The rhodanese domain-containing protein from Prochlorococcus poses a mixed chemical problem. At the site considered here, aliphatic and aromatic side chains lie among amides and charged groups, so a binder has to cover nonpolar surface while compensating polar groups for the water it displaces.

Target sequence: MGNYPKTLNAFDLNEWFNSEDENPIIIDVREDSELEIACFSREFLHLPISKVSAEYVKTKISDLKDKKFVVLCHAGIRSYNFGQWALENNLVNEIWNLEEGIDGWSQYIDQTIPRY

Starting sequence of the 75-residue minibinder: QSERLRRAAERVLEVLAGDPALRFNFNNLMKLYESPQRPFLSRRIRAFIARALEAARAGTLDRERLARELRAVIR

Here is the predicted structure of the unmutated complex.
Amino acid sequence: MGNYPKTLNAFDLNEWFNSEDENPIIIDVREDSELEIACFSREFLHLPISKVSAEYVKTKISDLKDKKFVVLCHAGIRSYNFGQWALENNLVNEIWNLEEGIDGWSQYIDQTIPRY
Amino acid sequence: QSERLRRAAERVLEVLAGDPALRFNFNNLMKLYESPQRPFLSRRIRAFIARALEAARAGTLDRERLARELRAVIR
């Protein structure tokens, strides 16, 4: 049986940030050109899919493996693929996919972020 | 059957050789497509995969069209 990312929506993530629980580590897998258009509201680790490999990701997060991660892209497809791959390669223990990505976040939580 | 599907997928990945991000995403979508998780892929994604595999088998893959369609379904 394969492990798949858990899923949360923008309202769930916003509620998490407002809770007393430790904040998740945010991963943005969009390419550089997309970040120039729209940048996430909180601190995040930028891991563009074009650079992804097990070795590359280990150099960025191996000491954070026991943390909780939320991964996003524009609409949630690329980030789901990343989460599945990261779990399959034992790079993370817990990873959540942001449903509707930064587009949903911009629409519902932080309207200062441009939609594209 | 299953091997025909695998060979077709490999042809798609070869056409995408110059684009690591598209290769990564197609490869992972194929894993879902070949798994019990296929019904959870959207109709658009399943249709795209079917078309890409059919074109691969027919020898009619076009890199620019393939790349454009893949980018659209994985935004």

In the starting design, binder helix 2 supplies most of the contacting residues. Its Ala21 lies against target Ile49 and Ser50, its Asn25, Asn28 and Leu29 gather around target Asn81, and its Lys31 forms a salt bridge with target Glu88. Helix 3 and the binder's C-terminal end meet the region around target Ile77 and Arg78. All structures and outcomes described here are computed predictions for the binding interface, not measurements. Each trial is compared with the parent sequence, the best design up to that point.

Following L29V and R75M in trial 1, the target is predicted to be bound far worse than by the parent sequence. In the parent, Leu29 rests against target Asn81, and the terminal Arg75 hydrogen-bonds to target Ala75, Arg78 and Tyr116. The variant cannot be placed reliably on the target, and the effects of shortening one side chain and removing the charge of the other cannot be separated.

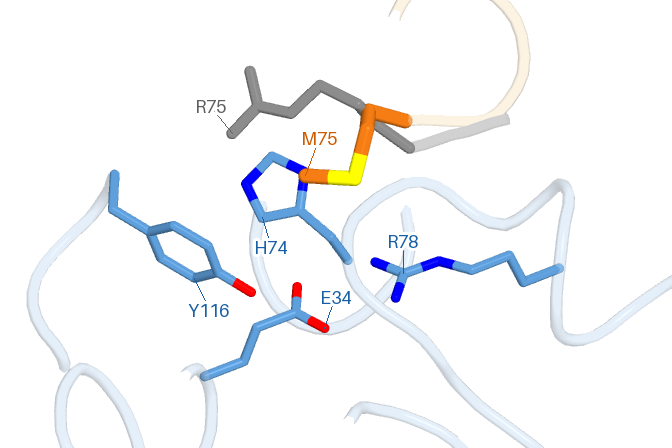
R75M is overlaid on the parent's pose near target His74, Arg78 and Tyr116, with the old side chain gray, the new one orange and target residues blue. The close-ups each come from a single predicted structure, whose polar contacts are dashed; some don't hold up in repeat predictions, and the text doesn't count them.

By the model's reckoning, the L32M and Q37I variant of trial 2 is a far weaker binder than the parent. Leu32, on helix 2, normally touches target Tyr4, Tyr80 and Gln84, while Gln37 in the following loop also meets Tyr4. Both replacements are nonpolar and might seem suited to tyrosine rings, but no dependable binding arrangement emerges to explain the loss.

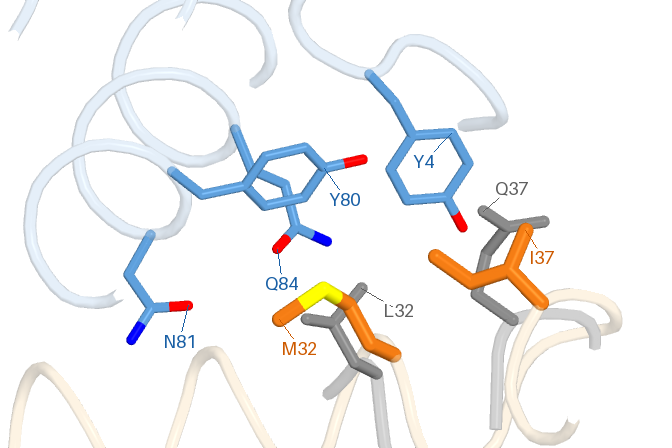
L32M and Q37I are shown with target Tyr4, Tyr80, Asn81 and Gln84.

Trial 3, L32F alone, amounts to a large predicted setback. The leucine's contacts with target Tyr4, Tyr80 and Gln84 give way to an uncertain placement of the whole binder. A broad, rigid ring may fit poorly in the space between these residues.

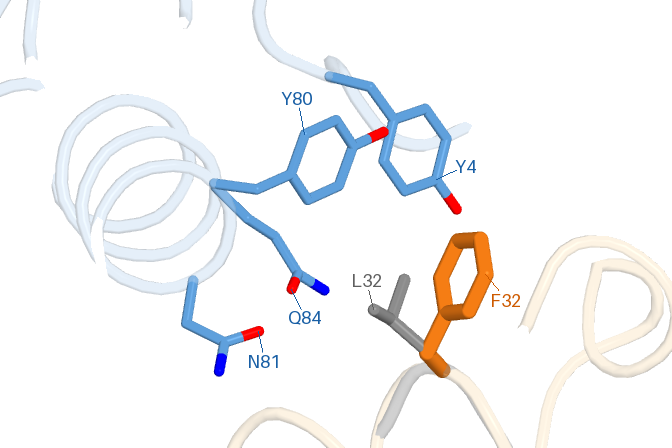
L32F is overlaid on the parent's pose beside target Tyr4, Tyr80 and Gln84.

Relative to the parent sequence, F40R in trial 4 is predicted to bind far better. Phe40, in the binder loop before helix 3, has no persistent contact with the target, whereas arginine both lies against target Tyr80 and hydrogen-bonds to it. Binder Asn25 also gains a contact with target Arg78. Arginine plausibly suits a tyrosine because it offers a long stem for packing and a polar tip for bonding. F40R is carried forward.

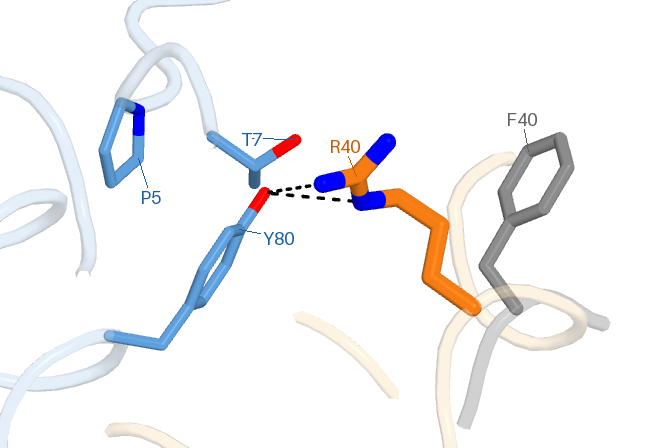
F40R is shown with target Pro5, Thr7 and Tyr80.

For L29N with I45W in trial 5, the computed verdict is strongly unfavorable. Asn29 only grazes target Asn81, and Trp45 on helix 3 loses the isoleucine's contact with target Ile77. Binder Arg38, Leu41 and Arg75 pick up contacts, but binder Ile74 releases target Arg78 and binder Phe24 parts from target Asn81. This suggests a shifted interface, for which either change could be responsible.

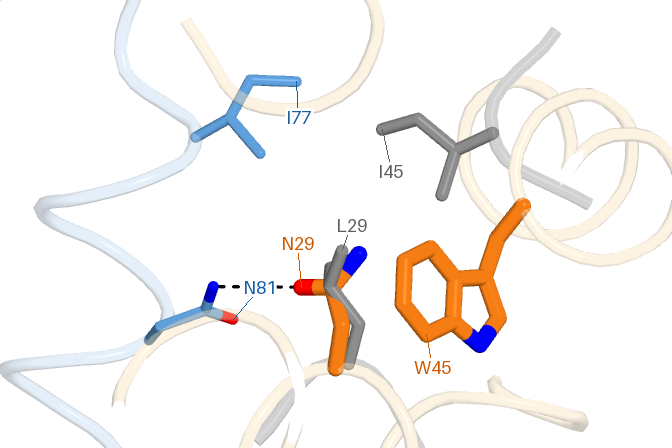
L29N and I45W are shown with target Ile77 and Asn81.

For the N25W variant of trial 6, the modelled strength of binding shrinks sharply. The parent's Asn25 hydrogen-bonds to target Asn81 and touches target Arg78, while the variant has no well-defined position. Tryptophan probably both removes the amide pairing and crowds a closely fitted part of helix 2.

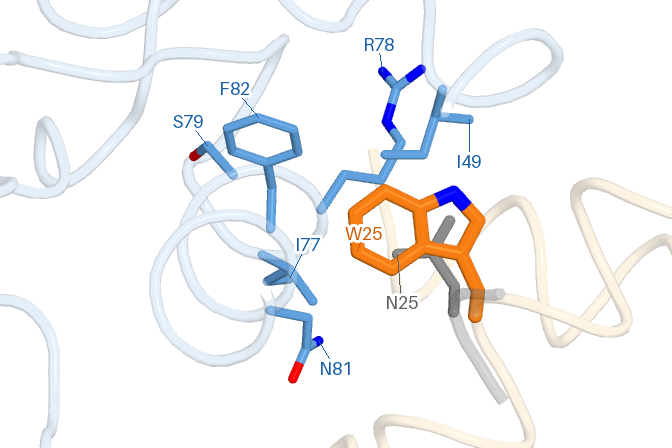
N25W is shown among target Ile49, Ile77, Arg78, Asn81 and Phe82.

Following L32F and I74Y in trial 7, binding is expected to be far worse than with the parent. Ile74, on binder helix 4, ordinarily sits against target Ile77 and Arg78, with a backbone hydrogen bond to the latter. The variant yields no trustworthy complex. Since L32F was already damaging alone, the result says little about tyrosine at position 74.

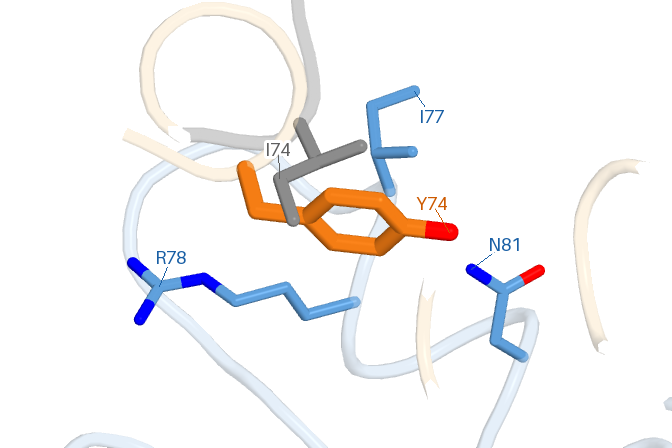
I74Y is overlaid on the parent's pose near target Ile77, Arg78 and Asn81.

The model rates the Q37L variant of trial 8 a weaker binder than the parent. Leucine touches target Tyr4 just as glutamine does, so the contacts do not explain the difference. A polar side chain may simply be better accommodated in this loop.

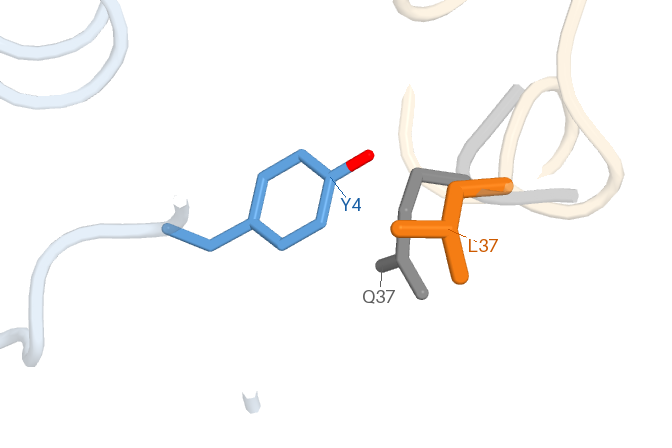
Q37L is shown beside target Tyr4.

In trial 9, R40M is a large computed setback. Methionine stays against target Tyr80 but loses the hydrogen bond, and binder Leu29 no longer reaches target Asn81. A long, flexible side chain is apparently not enough, which points to a role for arginine's charged end.

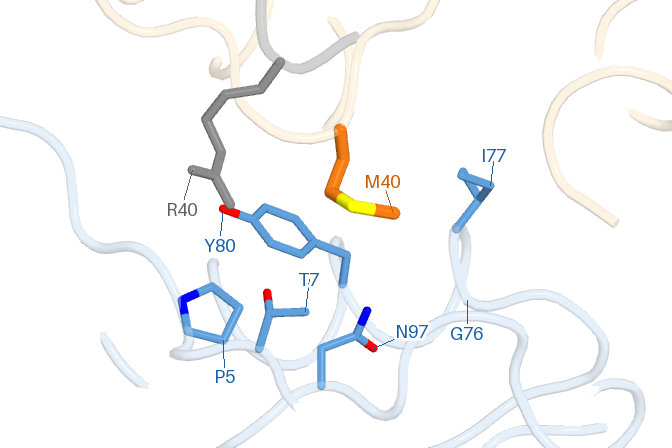
R40M is shown with target Pro5, Thr7, Ile77 and Tyr80.

Relative to the parent, N28F with I74K in trial 10 is predicted to bind far worse. The first change puts a bulky ring where a small amide meets target Asn81, and the second brings a positive charge toward target Ile77 and Arg78. Crowding and repulsion are both plausible, but the variant's placement is too uncertain to show either.

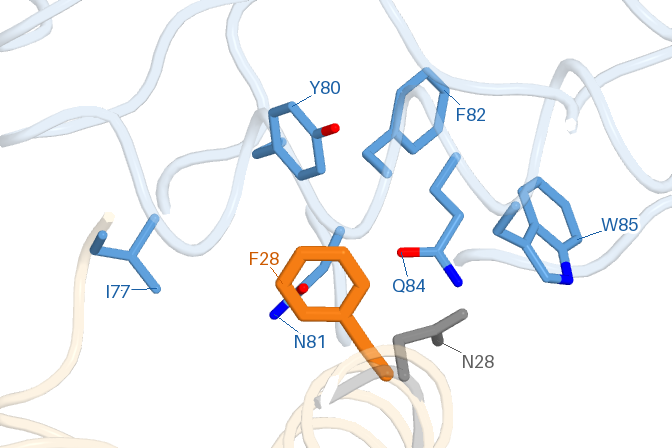
N28F is overlaid on the parent's pose near target Tyr80, Asn81, Gln84 and Trp85.

On N28H with I74M in trial 11, the predicted verdict is unfavorable. Where Asn28 touches only target Asn81, histidine also reaches target Gln84 and Trp85 and hydrogen-bonds to Asn81 and Glu88. Met74 keeps the isoleucine's contacts and adds target Asn81. Despite further gains elsewhere, binder Phe24 loses target Asn81 and Phe82, and binder Asn25 loses target Arg78. The new interactions may be worth less than the packing they displace.

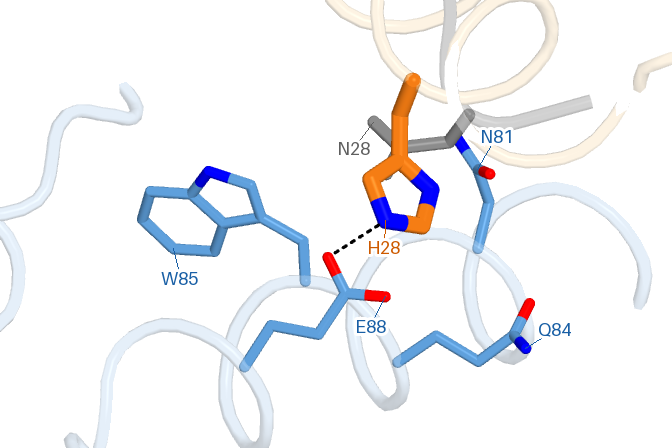
N28H is shown with target Asn81, Gln84, Trp85 and Glu88.

For the Q37M and R75Q variant of trial 12, predicted binding persists at about the same strength, and the parent is retained. Met37 maintains the contact with target Tyr4. Gln75 keeps the backbone hydrogen bonds to target Ala75 and Arg78 and trades the bond to the backbone of target Tyr116 for one to target His74. This reliance on main-chain bonding may give the binder's last residue some freedom in its side chain, although the two changes could also offset each other.

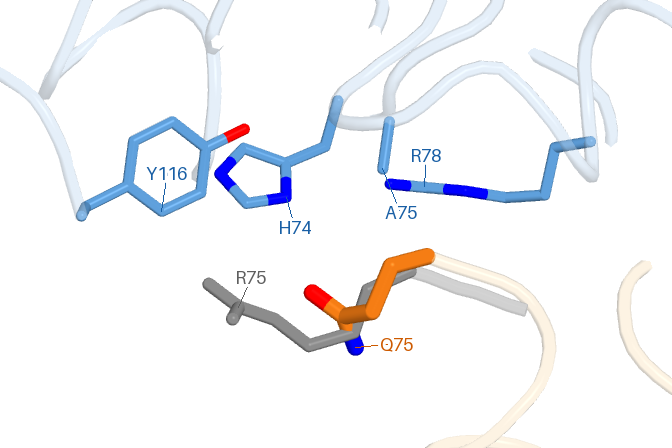
R75Q is shown with target His74, Ala75, Arg78 and Tyr116.

Following F24S and I74Q in trial 13, the target is predicted to be bound far more weakly. The parent's Phe24 extends from helix 2 into a largely hydrophobic patch formed by target Ile49, Val52, Asn81, Phe82 and Trp85. Serine is unlikely to fill that space, and glutamine makes the contact with target Ile77 more polar. No reliable complex results, and either change may contribute.

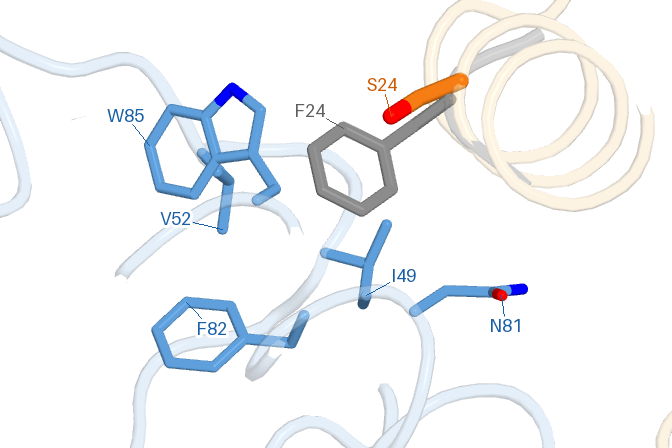
F24S is overlaid on the parent's pose among target Ile49, Val52, Phe82 and Trp85.

By the model's estimate, the L29K variant of trial 14 is a far weaker binder than the parent. Leucine lies against target Asn81, whereas with lysine the binder finds no clear position. A likely cost is placing a positive charge within the interface, in the neighborhood of target Arg78.

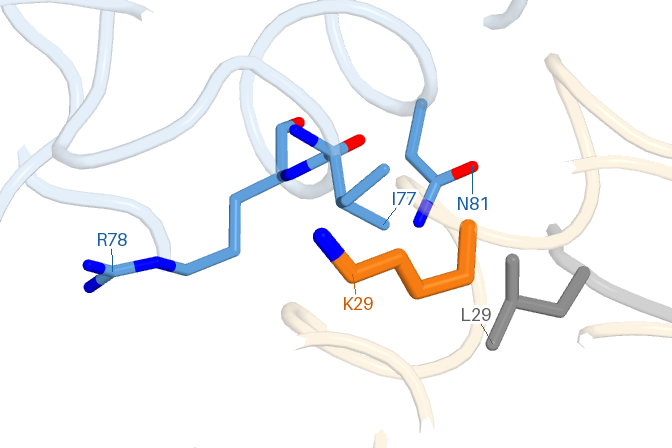
L29K is overlaid on the parent's pose near target Ile77, Arg78 and Asn81.

Trial 15, R40Y, is a major setback in the predictions. Arginine's packing and hydrogen bond with target Tyr80 both disappear, and tyrosine forms no lasting contact in their place. It resembles the original phenylalanine in this, suggesting that an aromatic ring engages the target poorly from here even when it carries a hydroxyl.

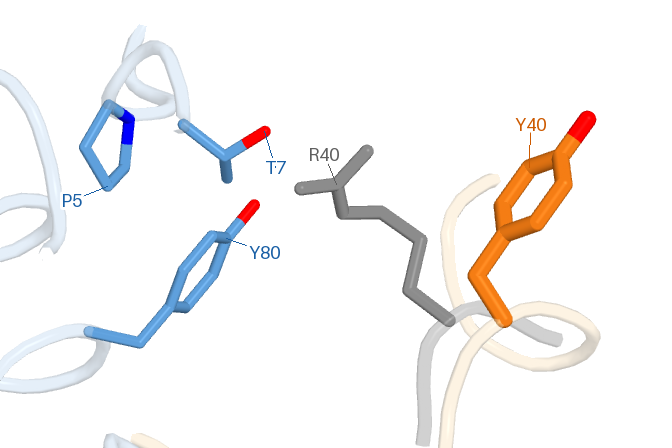
R40Y is shown with target Pro5, Thr7 and Tyr80.

Compared with the parent, N28R in trial 16 is expected to bind worse. Arginine keeps the contact with target Asn81, touches Trp85, hydrogen-bonds to Gln84 and forms a salt bridge with Glu88. However, binder Lys31 loses its own bridge to Glu88, while binder Leu29 and Leu32 lose target Asn81 and Tyr4, respectively. The longer side chain seems to gain its partners at its neighbors' expense.

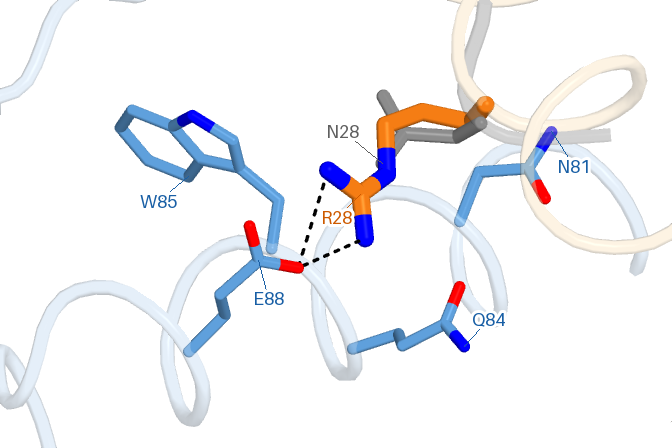
N28R is shown with target Asn81, Gln84, Trp85 and Glu88.

For Q37V in trial 17, the modelled verdict is unfavorable. Valine preserves glutamine's contact with target Tyr4, leaving no evident cause in the contacts. Together with Q37L, the result suggests that branched nonpolar side chains suit this loop position less well than glutamine.

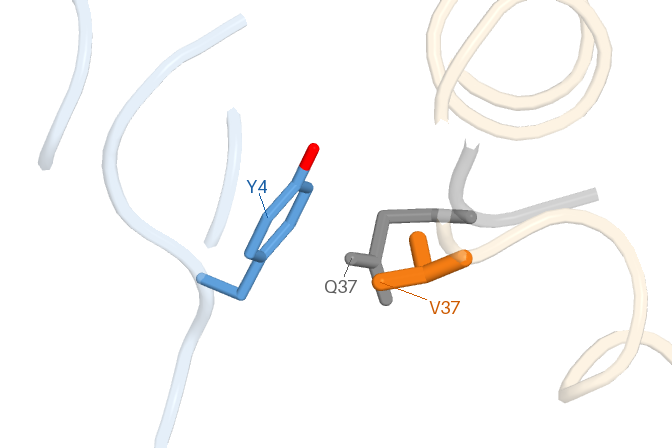
Q37V is shown beside target Tyr4.

With F24M and R40F in trial 18, the computed strength of binding falls steeply. Methionine removes the ring that meets target Phe82 and Trp85, and the binder's placement becomes unreliable. Because R40F reverses the large gain of trial 4, it could account for the loss alone, and the effect of Met24 remains unresolved.

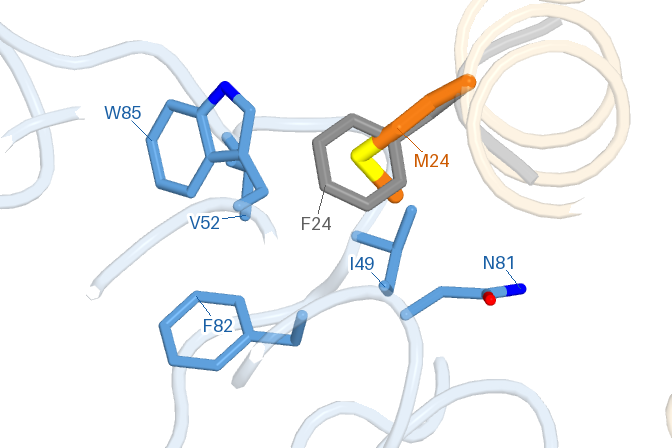
F24M is overlaid on the parent's pose among target Ile49, Val52, Phe82 and Trp85.

Following N27K and L32R in trial 19, the target is predicted to be bound better than by the parent sequence. Arg32 retains the leucine's contacts with target Tyr4, Tyr80 and Gln84 and adds hydrogen bonds to target Asn81 and Gln84. Binder Pro39 also comes against Tyr4. Unlike phenylalanine or methionine, arginine pairs a flexible stem with hydrogen-bond donors, which may explain its fit. Position 27 on helix 2 has no sustained target contact before or after, but neither change is tested alone, so the gain belongs to the pair. Both are carried forward.

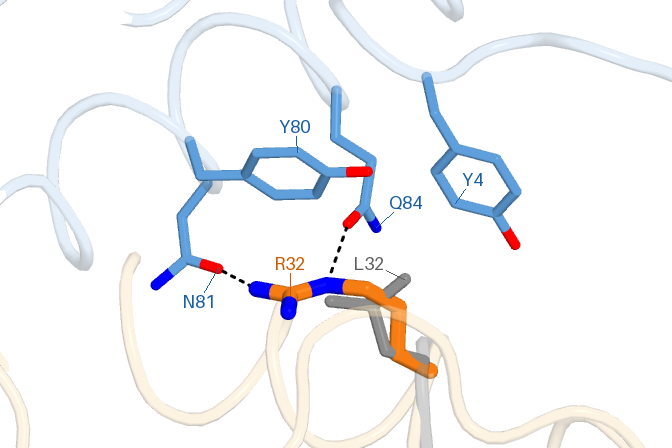
L32R is shown with target Tyr4, Tyr80, Asn81 and Gln84.

The best design of the series combines N27K, L32R and F40R. It is predicted to bind far better than the starting design, and its interface is modelled with confidence.

Final sequence: QSERLRRAAERVLEVLAGDPALRFNFKNLMKRYESPQRPRLSRRIRAFIARALEAARAGTLDRERLARELRAVIR

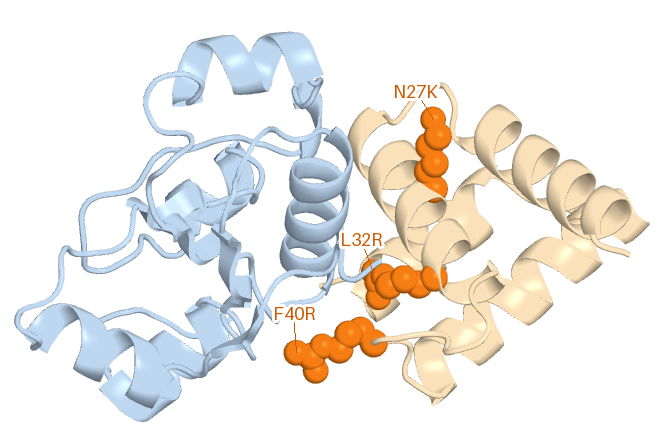
The whole final complex is shown with the target pale blue, the binder pale orange and the side chains that differ from the start as orange spheres.

The predictions favor a binder whose helix 2 covers the target's hydrophobic patch and fits closely around target Asn81. In the best design, the aromatic Phe24 occupies the patch, the small amides Asn25 and Asn28 and the nonpolar Leu29 surround Asn81, and Lys31 pairs with target Glu88. The aliphatic Ile45 and Ile74 cover target Ile77, and the binder's terminal backbone bonds to target Ala75 and Arg78, with either arginine or glutamine at position 75. The evidence for binder positions 24, 45, 74 and 75 comes only from paired changes and is less certain.

Near target Tyr80, the predictions favor long side chains with polar, positively charged ends: arginine at binder position 40 and, in company with Lys27, at position 32. In the final complex Arg40 still lies against Tyr80 but no longer shows the hydrogen bond, so that bond may not be its whole contribution. The predictions disfavor large rings at binder positions 25 and 32, lysine at 29, branched nonpolar residues at 37, and phenylalanine, tyrosine or methionine at 40. They also disfavor enlarging position 28, where added contacts come with the loss of existing ones.